Target, a phosphoribosyltransferase domain-containing protein from Bacteroidota: MSTRTQLKNHHEIRVIFQRMALEIAESFAEYEDLYFVAINERGMSIALELNHELDRILPDCNISLGNVRASEDYKWEGILPNMVAISTPVIIVDDVIHSGGTAMQVLVDLYEHGFEIIRTAFLAQREHRDYPIQANFVGVSIATTLQEHVFFNNEDPGDLQLYLI
Starting design, an 87-residue minibinder: DEEERAAEKFVRRIARAMQAQAEAEERGDPDVAEQYRIQGLLMLTYALKRPEYRPALIEFYKDNKDLFGTKDNRPHRKLIEKAIEED

Computed backbone of the complex, before any changes:
Amino acid sequence: MSTRTQLKNHHEIRVIFQRMALEIAESFAEYEDLYFVAINERGMSIALELNHELDRILPDCNISLGNVRASEDYKWEGILPNMVAISTPVIIVDDVIHSGGTAMQVLVDLYEHGFEIIRTAFLAQREHRDYPIQANFVGVSIATTLQEHVFFNNEDPGDLQLYLI
Amino acid sequence: DEEERAAEKFVRRIARAMQAQAEAEERGDPDVAEQYRIQGLLMLTYALKRPEYRPALIEFYKDNKDLFGTKDNRPHRKLIEKAIEED
């Protein structure tokens, strides 16, 4: 509590979601289908916020949604890769990229399944960090020390927060 | 307006997931049906946290009581009925 620094408030985060959704739409405007694969519960929250914005921007696009629970038993839920045509662009979503290891494992699984277009989306990344995977759609890049961590709080959907500990 | 249309589309995605679940059950594919059930429940849970979705969700529930009345969709029904009571 006493060591938190607020980075983005609710309104600023809503604007970030709108911008990220526009970037995704620009990249995939000609596609009739998109497949979002969200990492854990926080990644699912981000994916659903992006889907909400995309429903306005790409009203004719069919969006499929899957989830990987990487912090427990590495279990896939929702729409699975074998339920989606491999020509469909896949967007892996997480809230904050720390090491990138989980997103890399998900990317490898999707690649081995045969998906041709795989991209990543993160609400936040740390500036000047080398990650094992490319961050294609980034909400914010934050300069941190090695000991500082970026956290996304979505417990109250009317009071989203991004803060530094 | 655009926000109302987006809410209606999101609710239609919930409806499609629940309909796809029912179709998979009818053709004897319970693994696929379970995945559509989970997608529908996740989307419904998210939408119920946002007040701008409430009119579309209430209308969807009223128009689709058959989908919500099945044994497998009891969690969906309890969530939306609880939300309606709290309004």
Every structure and every binding effect described here was computed, not measured.

## Trial 1: Gln39 to Arg and Tyr46 to Arg

These two changes on the binder's helix 2 were made to the starting design, which served as the first working design. Together they were predicted to diminish binding, so the starting design was kept. Gln39 had packed against the target's Ile79, while Tyr46 had packed on the target's Leu48 and Glu49 and hydrogen-bonded to Glu49. The model could not place the double variant reliably, so its new contacts are unknown. One plausible reason is that charged Arg suits the greasy Ile79 poorly, but the two changes were not separated.

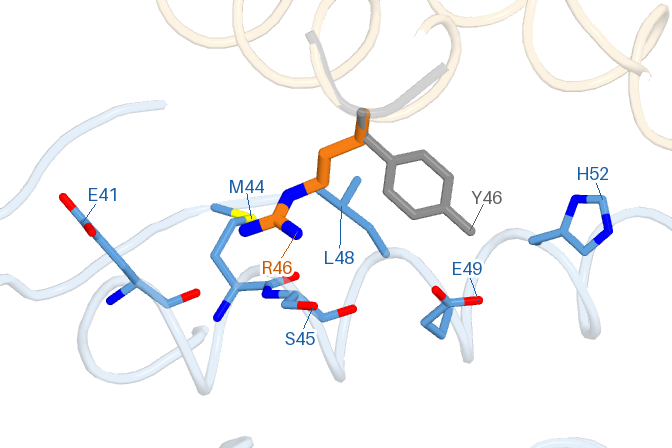
Tyr46 to Arg, with the old side chain in gray, the new one in orange, and the target's Leu48, Glu49 and His52 among the residues in blue. In every panel, a dashed line is a polar contact in that particular model; the text goes by what most predictions agree on, which may be fewer bonds.

## Trial 2: Gln35 to Tyr and Tyr53 to His

Predicted affinity decreased with this pair, and the working design stayed as it was. Gln35, on helix 2, had hydrogen-bonded to the backbone of the target's Gly78 and packed on Gly78, Leu80 and Met83. Tyr53, on helix 3, had packed on and hydrogen-bonded to the target's His52. No trustworthy pose emerged for the variant, so the contacts cannot say which change did the harm.

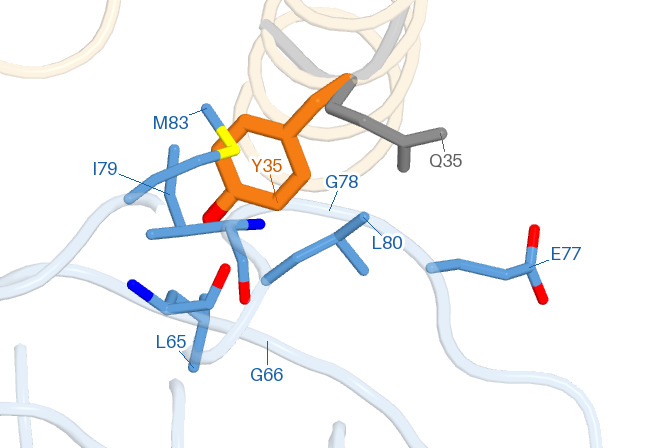
Gln35 to Tyr, shown with the target's Gly78, Leu80 and Met83.

## Trial 3: Gln35 to Ala and Leu42 to Met

This pair, both on helix 2, was predicted to boost binding by a large margin and became the new working design. Ala35 gave up the hydrogen bond to Gly78 of the target but packed on the target's Ile79 and Met83. Met42 packed on the target's Met44, where Leu42 had made only slight contact. The binder's Tyr46 also gained packing on the target's His52. A likely reason is that small or flexible nonpolar side chains suit this largely nonpolar patch, though the credit cannot be divided between the two.

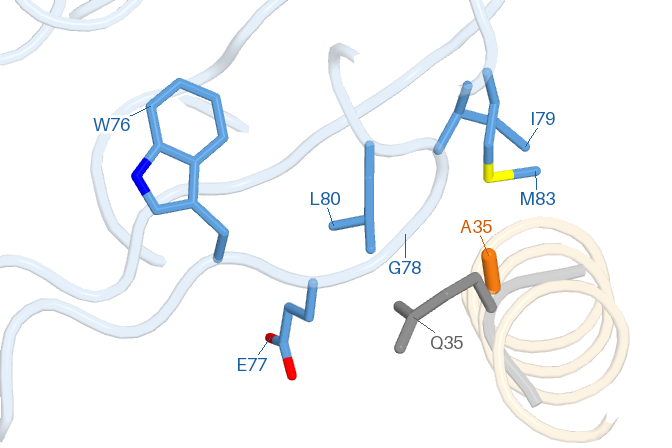
Gln35 to Ala, shown with the target's Gly78, Ile79 and Met83.

## Trial 4: Tyr36 to Phe

Removing one hydroxyl from helix 2 was computed to be strongly unfavorable, and the change was dropped. Tyr36 had packed on the target's Ile79 and Met83, and Phe36 packed on the same two residues. The listed contacts therefore do not explain the loss. All that can be said is that the hydroxyl, the only thing removed, seems to matter here.

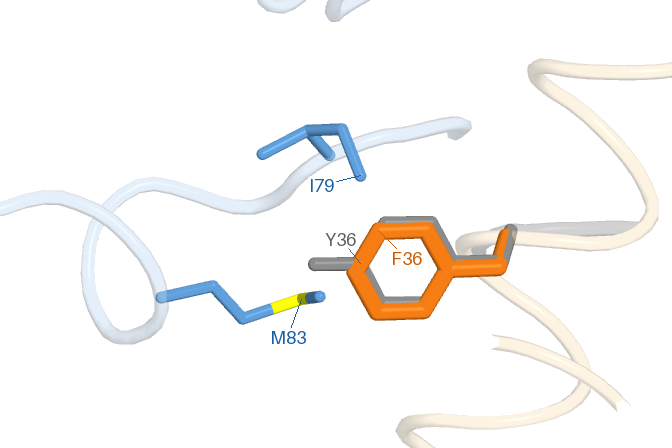
Tyr36 to Phe, shown with the target's Ile79 and Met83.

## Trial 5: Phe10 to Ile and Tyr46 to Phe

With these changes on helices 1 and 2, predicted affinity decreased sharply, and the working design was retained. Phe10 had only brushed the target's Leu48, Asn51, His52 and Asp55; Ile10 made no lasting contact. Phe46 still packed on the target's Leu48 and Glu49 but lost the hydrogen bond to Glu49 and the packing on His52. Several helix 1 contacts went too, including Arg13's hydrogen bond to the target's Asn51. The lost polar contact at Glu49 probably contributed, but the pair was tested only together.

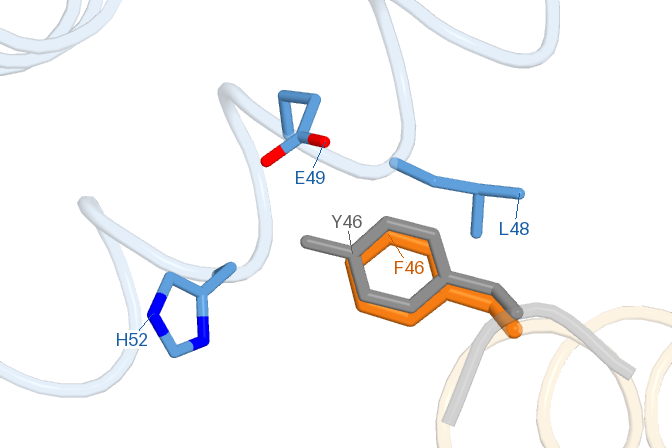
Tyr46 to Phe, shown with the target's Leu48, Glu49 and His52.

## Trial 6: Phe10 to Tyr and Gln39 to Tyr

This double change was expected to reduce affinity greatly, so it was not carried forward. In the working design, Gln39 hydrogen-bonded to the backbone of the target's Leu65 and packed on Leu65 and Ile79, while Phe10 touched its neighbors lightly. The variant could not be positioned with confidence. Tyr is much bulkier than Gln and may not have fitted at position 39, but a fault at position 10 is equally possible.

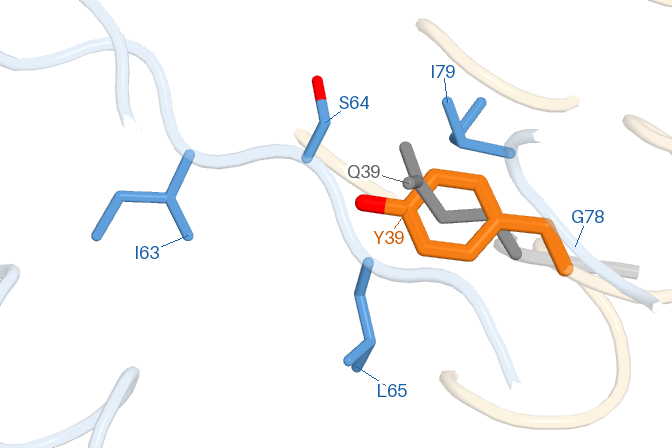
Gln39 to Tyr, shown with the target's Leu65, Gly78 and Ile79.

## Trial 7: Arg13 to Lys and His76 to Gln

The pair was computed to be highly unfavorable, and the working design stood. Arg13, on helix 1, had a salt bridge with the target's Asp55, a hydrogen bond to Asn51, and packing and a backbone-directed hydrogen bond at Ile63. Lys13 kept the contacts with Asp55 and Asn51 but lost both at Ile63. Position 76, on helix 4, had no steady contact with the target before or after. Lys keeps the charge but offers fewer hydrogen-bonding groups than Arg, which may be why it fell short.

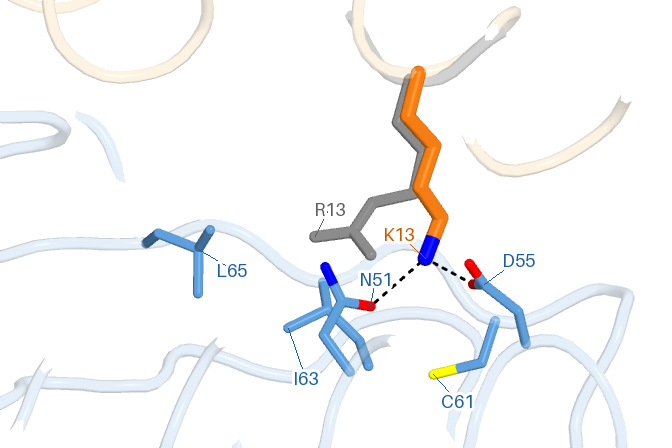
Arg13 to Lys, shown with the target's Asn51, Asp55 and Ile63.

## Trial 8: Glu3 to Lys

Reversing this charge on helix 1 was predicted to diminish binding, and Glu3 was kept. Neither Glu3 nor Lys3 held a steady contact with the target in these poses, although Arg13 lost its packing on the target's Asp55. The likely reason is charge: the target's Arg56 lies nearby and is also positive.

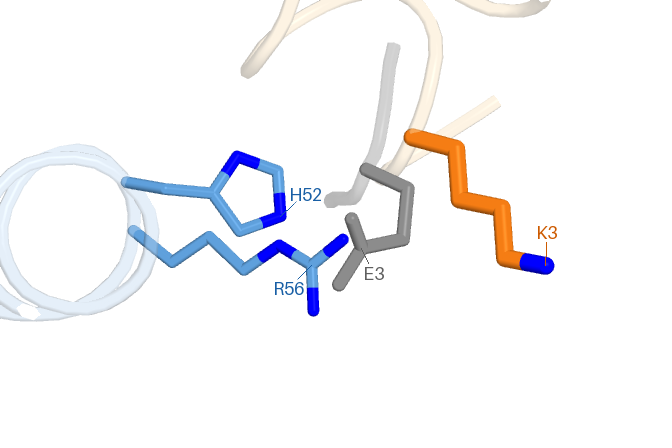
Glu3 to Lys, shown with the target's His52 and Arg56.

## Trial 9: Gln39 to Arg and Met42 to Phe

Together, these helix 2 changes were expected to reduce affinity by a wide margin, and neither was kept. Gln39 had contacted the target's Leu65 and Ile79, and Met42 had packed on its Met44. The prediction offered no dependable pose for Arg39 and Phe42, so the contacts leave the cause open. Arg39 had now appeared in two unfavorable pairs, but never alone.

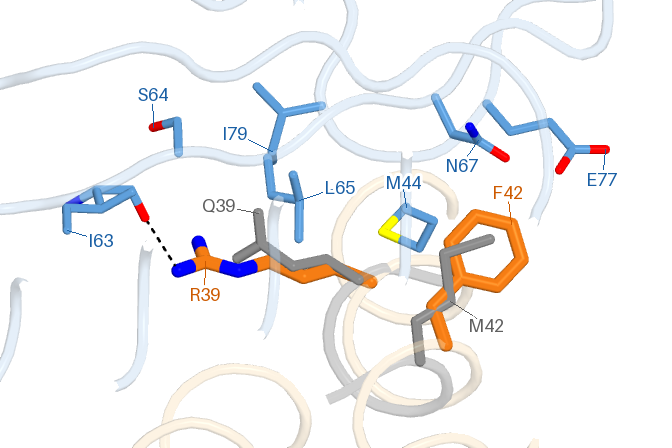
Gln39 to Arg and Met42 to Phe, shown with the target's Met44, Leu65 and Ile79.

## Trial 10: Gln39 to Val

Tested alone, Val39 was predicted to diminish binding severely, and Gln39 remained. Val39 packed on the target's Leu65, Gly78 and Ile79, but could not replace the side-chain hydrogen bond to the backbone of Leu65. Arg13's packing on Asp55 and Ala35's packing on Ile79 were lost as well. The missing hydrogen bond may be part of the reason, at least in this pose.

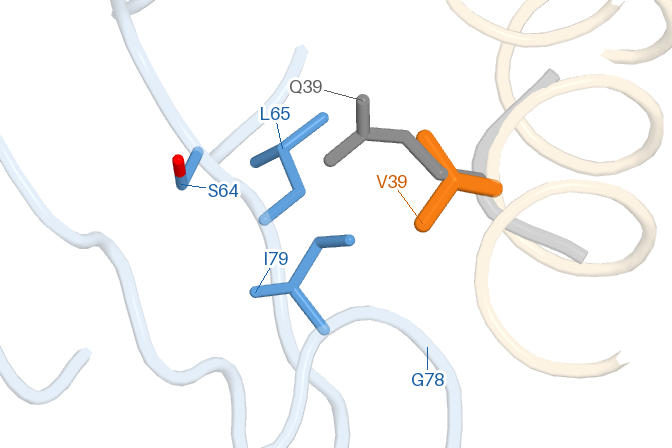
Gln39 to Val, shown with the target's Leu65, Gly78 and Ile79.

## Trial 11: Glu2 to Leu and Ile38 to Tyr

Predicted affinity increased with this pair, which was carried into the new working design. On helix 1, Glu2 had packed on the target's Arg56, and Leu2 made no steady contact. On helix 2, Ile38 had packed only on the target's Gly78; Tyr38 packed on Asn67, Glu77 and Gly78 and hydrogen-bonded to Asn67. Tyr's larger, partly polar side chain probably suits this mixed surface better, though Leu2's share is unknown.

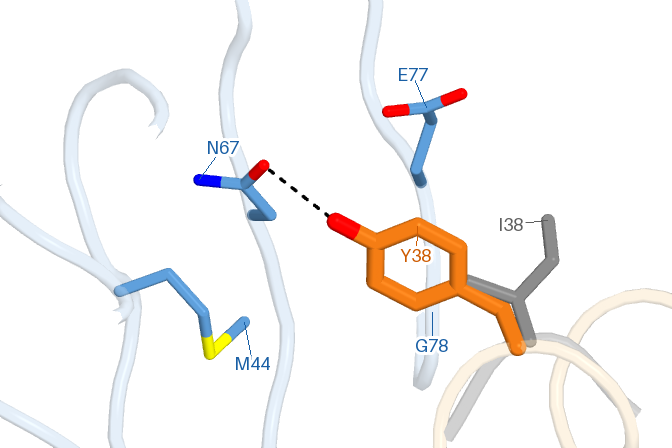
Ile38 to Tyr, shown with the target's Asn67, Glu77 and Gly78.

## Trial 12: Val32 to Ser and Arg50 to Thr

This combination was computed to be unfavorable, leaving the working design unchanged. Val32, on helix 2, had packed on the target's Met83, which Ser32 hardly reached. Arg50, in a loop, had formed a salt bridge with the target's Glu49 despite sitting near the like-charged Arg14; Thr50 had no steady contact. Arg13 also lost several contacts. Either the lost nonpolar packing or the lost charge pairing could be responsible.

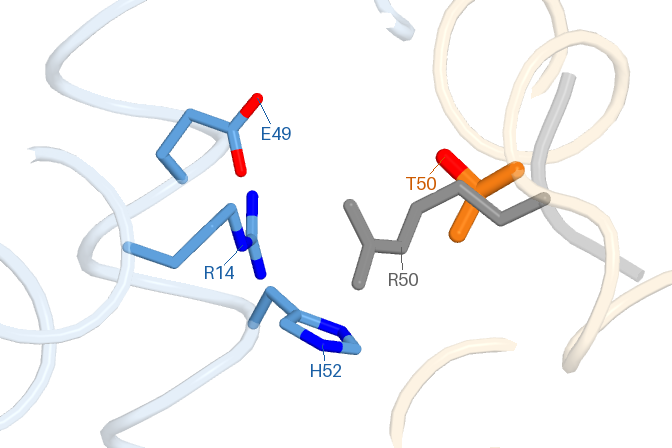
Arg50 to Thr, shown with the target's Arg14, Glu49 and His52.

## Trial 13: Gln39 to Pro

Placing Pro in helix 2 was predicted to boost binding, and this single change joined the working design. The whole pose shifted. Gln39's contacts with the target's Leu65 and Ile79 gave way to Pro39 packing on Met44, Glu77 and Gly78. Tyr38 gained packing on the target's Arg69, while Phe10 and Lys9 lost some contacts. The hydrogen bond to Leu65 was therefore not indispensable, and the benefit may come from the new pose as much as from Pro itself.

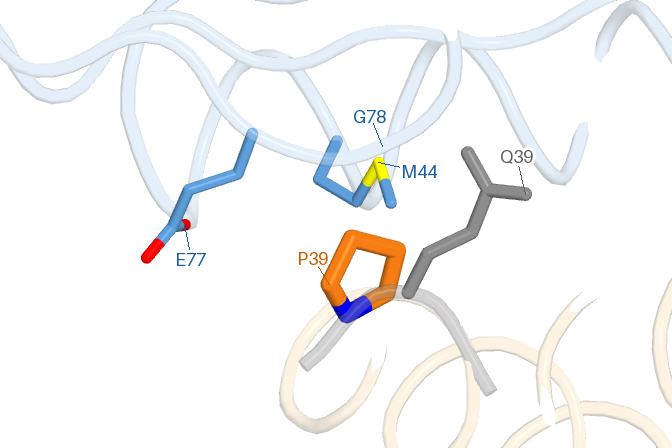
Gln39 to Pro, with the old binder laid onto the new pose, and the target's Met44, Glu77 and Gly78.

## Trial 14: Arg50 to Asn

On its own, this loop change was expected to reduce affinity, and Arg50 was retained. Asn50 lost the salt bridge with the target's Glu49 and only grazed His52. The binder's Glu52 gained a salt bridge with the target's Arg56, yet the overall prediction still fell. The simplest reading is that a positive charge is useful opposite Glu49.

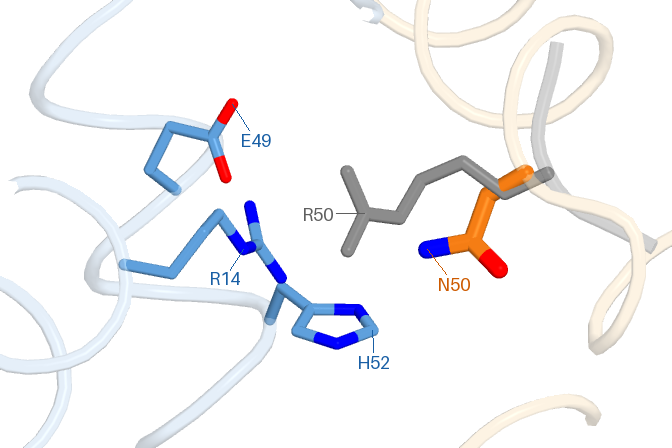
Arg50 to Asn, shown with the target's Arg14, Glu49 and His52.

## Trial 15: Lys9 to Met and Arg13 to Lys

Both changes fell on helix 1, and predicted affinity decreased by a large amount, so neither was adopted. Lys9 had a salt bridge with the target's Asp55 and hydrogen bonds to the backbone of Leu58 and Cys61; Met9 merely packed on Pro59. Lys13 kept its salt bridge with Asp55 and hydrogen-bonded to Asn51, but lost the packing on Ile63. Uncharged Met cannot pair with Asp55, which probably hurt, though Lys13 may share the blame.

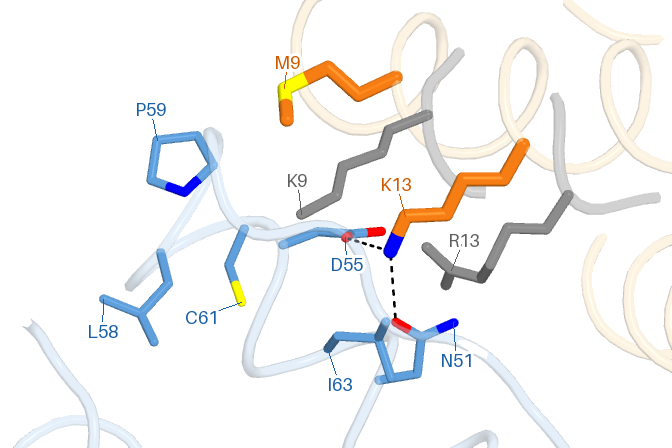
Lys9 to Met and Arg13 to Lys, shown with the target's Asn51, Asp55, Pro59 and Ile63.

## Trial 16: Ala35 to Phe and Tyr38 to Phe

This pair was predicted to leave binding about the same, and the working design was not replaced. Ala35 had packed on the target's Glu77 and shared a backbone-to-backbone hydrogen bond with Gly78. Phe35 instead packed on Gly66, Tyr74, Ile79, Leu80 and Met83 of the target. Phe38 packed on the target's Glu41, Met44, Asn67 and Arg69, where Tyr38 had packed on Arg69 alone. The contacts do not show why so much extra packing brought no predicted gain.

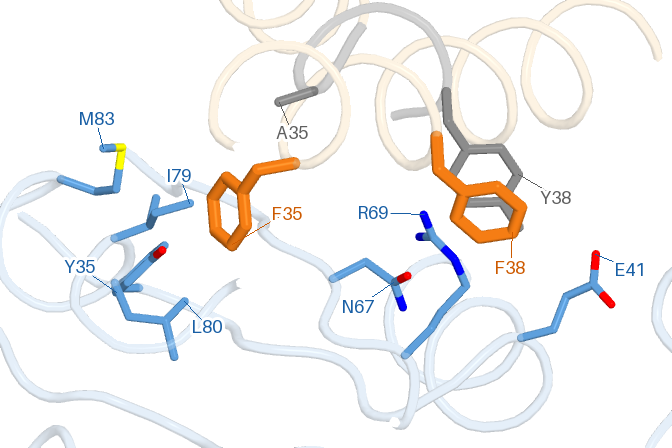
Ala35 to Phe and Tyr38 to Phe, shown with the target's Glu41, Asn67, Arg69, Ile79 and Met83.

## Trial 17: Ala35 to Phe and Tyr46 to Leu

The combination was computed to be very unfavorable, and it was set aside. Tyr46 had packed on the target's Leu48, Glu49 and His52 and hydrogen-bonded to Glu49. The variant's pose was too uncertain to read. Since Phe35 had been tolerated alongside Phe38, suspicion falls on Leu46, which lacks both an aromatic ring and a polar group, but it was not tested alone.

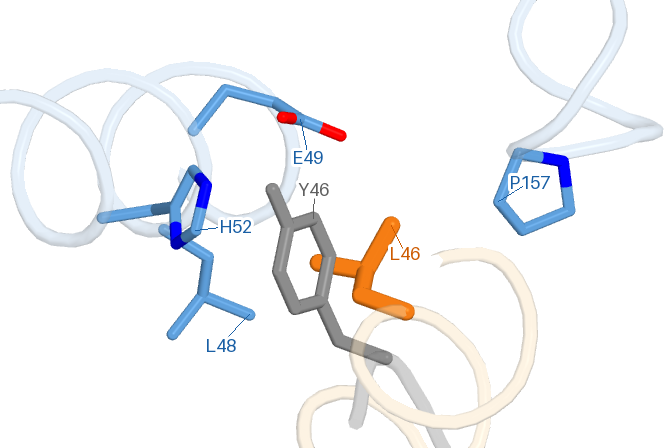
Tyr46 to Leu, shown with the target's Leu48, Glu49 and His52.

## Trial 18: Tyr38 to Phe

Alone, this helix 2 change was expected to make no real difference to affinity, and Tyr38 stayed. Tyr38 had packed on the target's Arg69; Phe38 packed on Glu41 and Asn67 instead. Tyr38 no longer hydrogen-bonded to Asn67 in the working pose, which may be why losing its hydroxyl cost little.

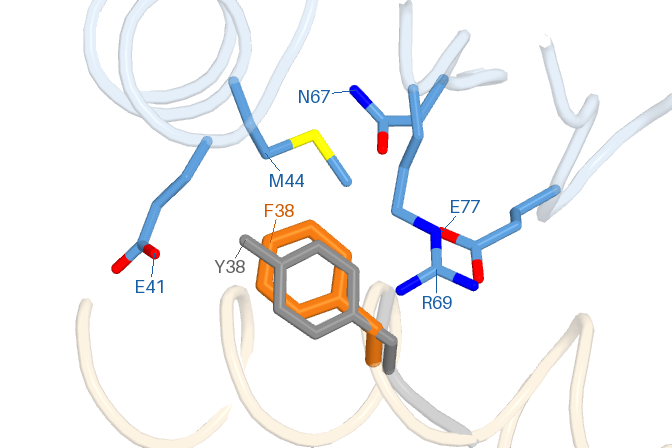
Tyr38 to Phe, shown with the target's Glu41, Asn67 and Arg69.

## The best design and what the target wants

The best design was the one from Trial 13, predicted to bind far better than the start. It carries Glu2 to Leu, Gln35 to Ala, Ile38 to Tyr, Gln39 to Pro and Leu42 to Met.

Final design: DLEERAAEKFVRRIARAMQAQAEAEERGDPDVAEAYRYPGLMMLTYALKRPEYRPALIEFYKDNKDLFGTKDNRPHRKLIEKAIEED

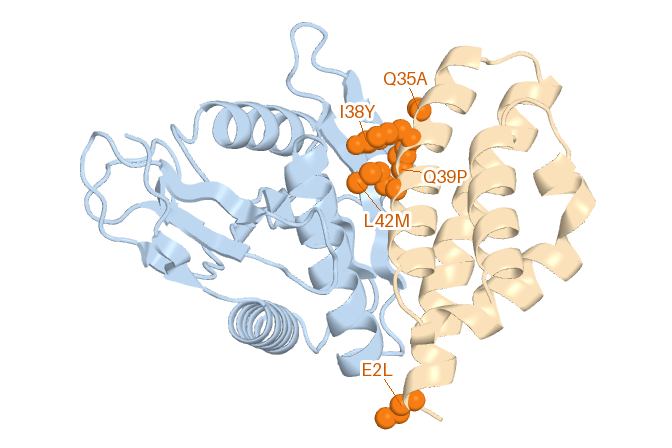
The whole final complex, with the target in pale blue, the binder in pale orange, and the side chains that differ from the start as orange spheres.

The predictions favor a positive helix 1 facing the target's Asp55, with Lys at position 9 and Arg at 13. Lys13 lost in both pairs that carried it, and Met9 lost in its only one. They also favor keeping Glu3 near the target's Arg56, and Arg50 opposite its Glu49.

On helix 2, position 46 appears to want Tyr, which is both aromatic and able to hydrogen-bond to Glu49. Arg, Phe and Leu all accompanied losses there, though never alone. Tyr36 should keep its hydroxyl, for reasons the contacts do not reveal. Position 38 accepts Tyr or Phe about equally, and both Ala and Phe look acceptable at 35.

Position 39 favors Pro in the shifted pose. Val failed alone, and Arg and Tyr failed in pairs, all before that shift. Met42 came in with a large gain it shared with Ala35. The main things to avoid are reversing or removing the charges that face the target's charged residues, and assuming that more contacts mean stronger predicted binding.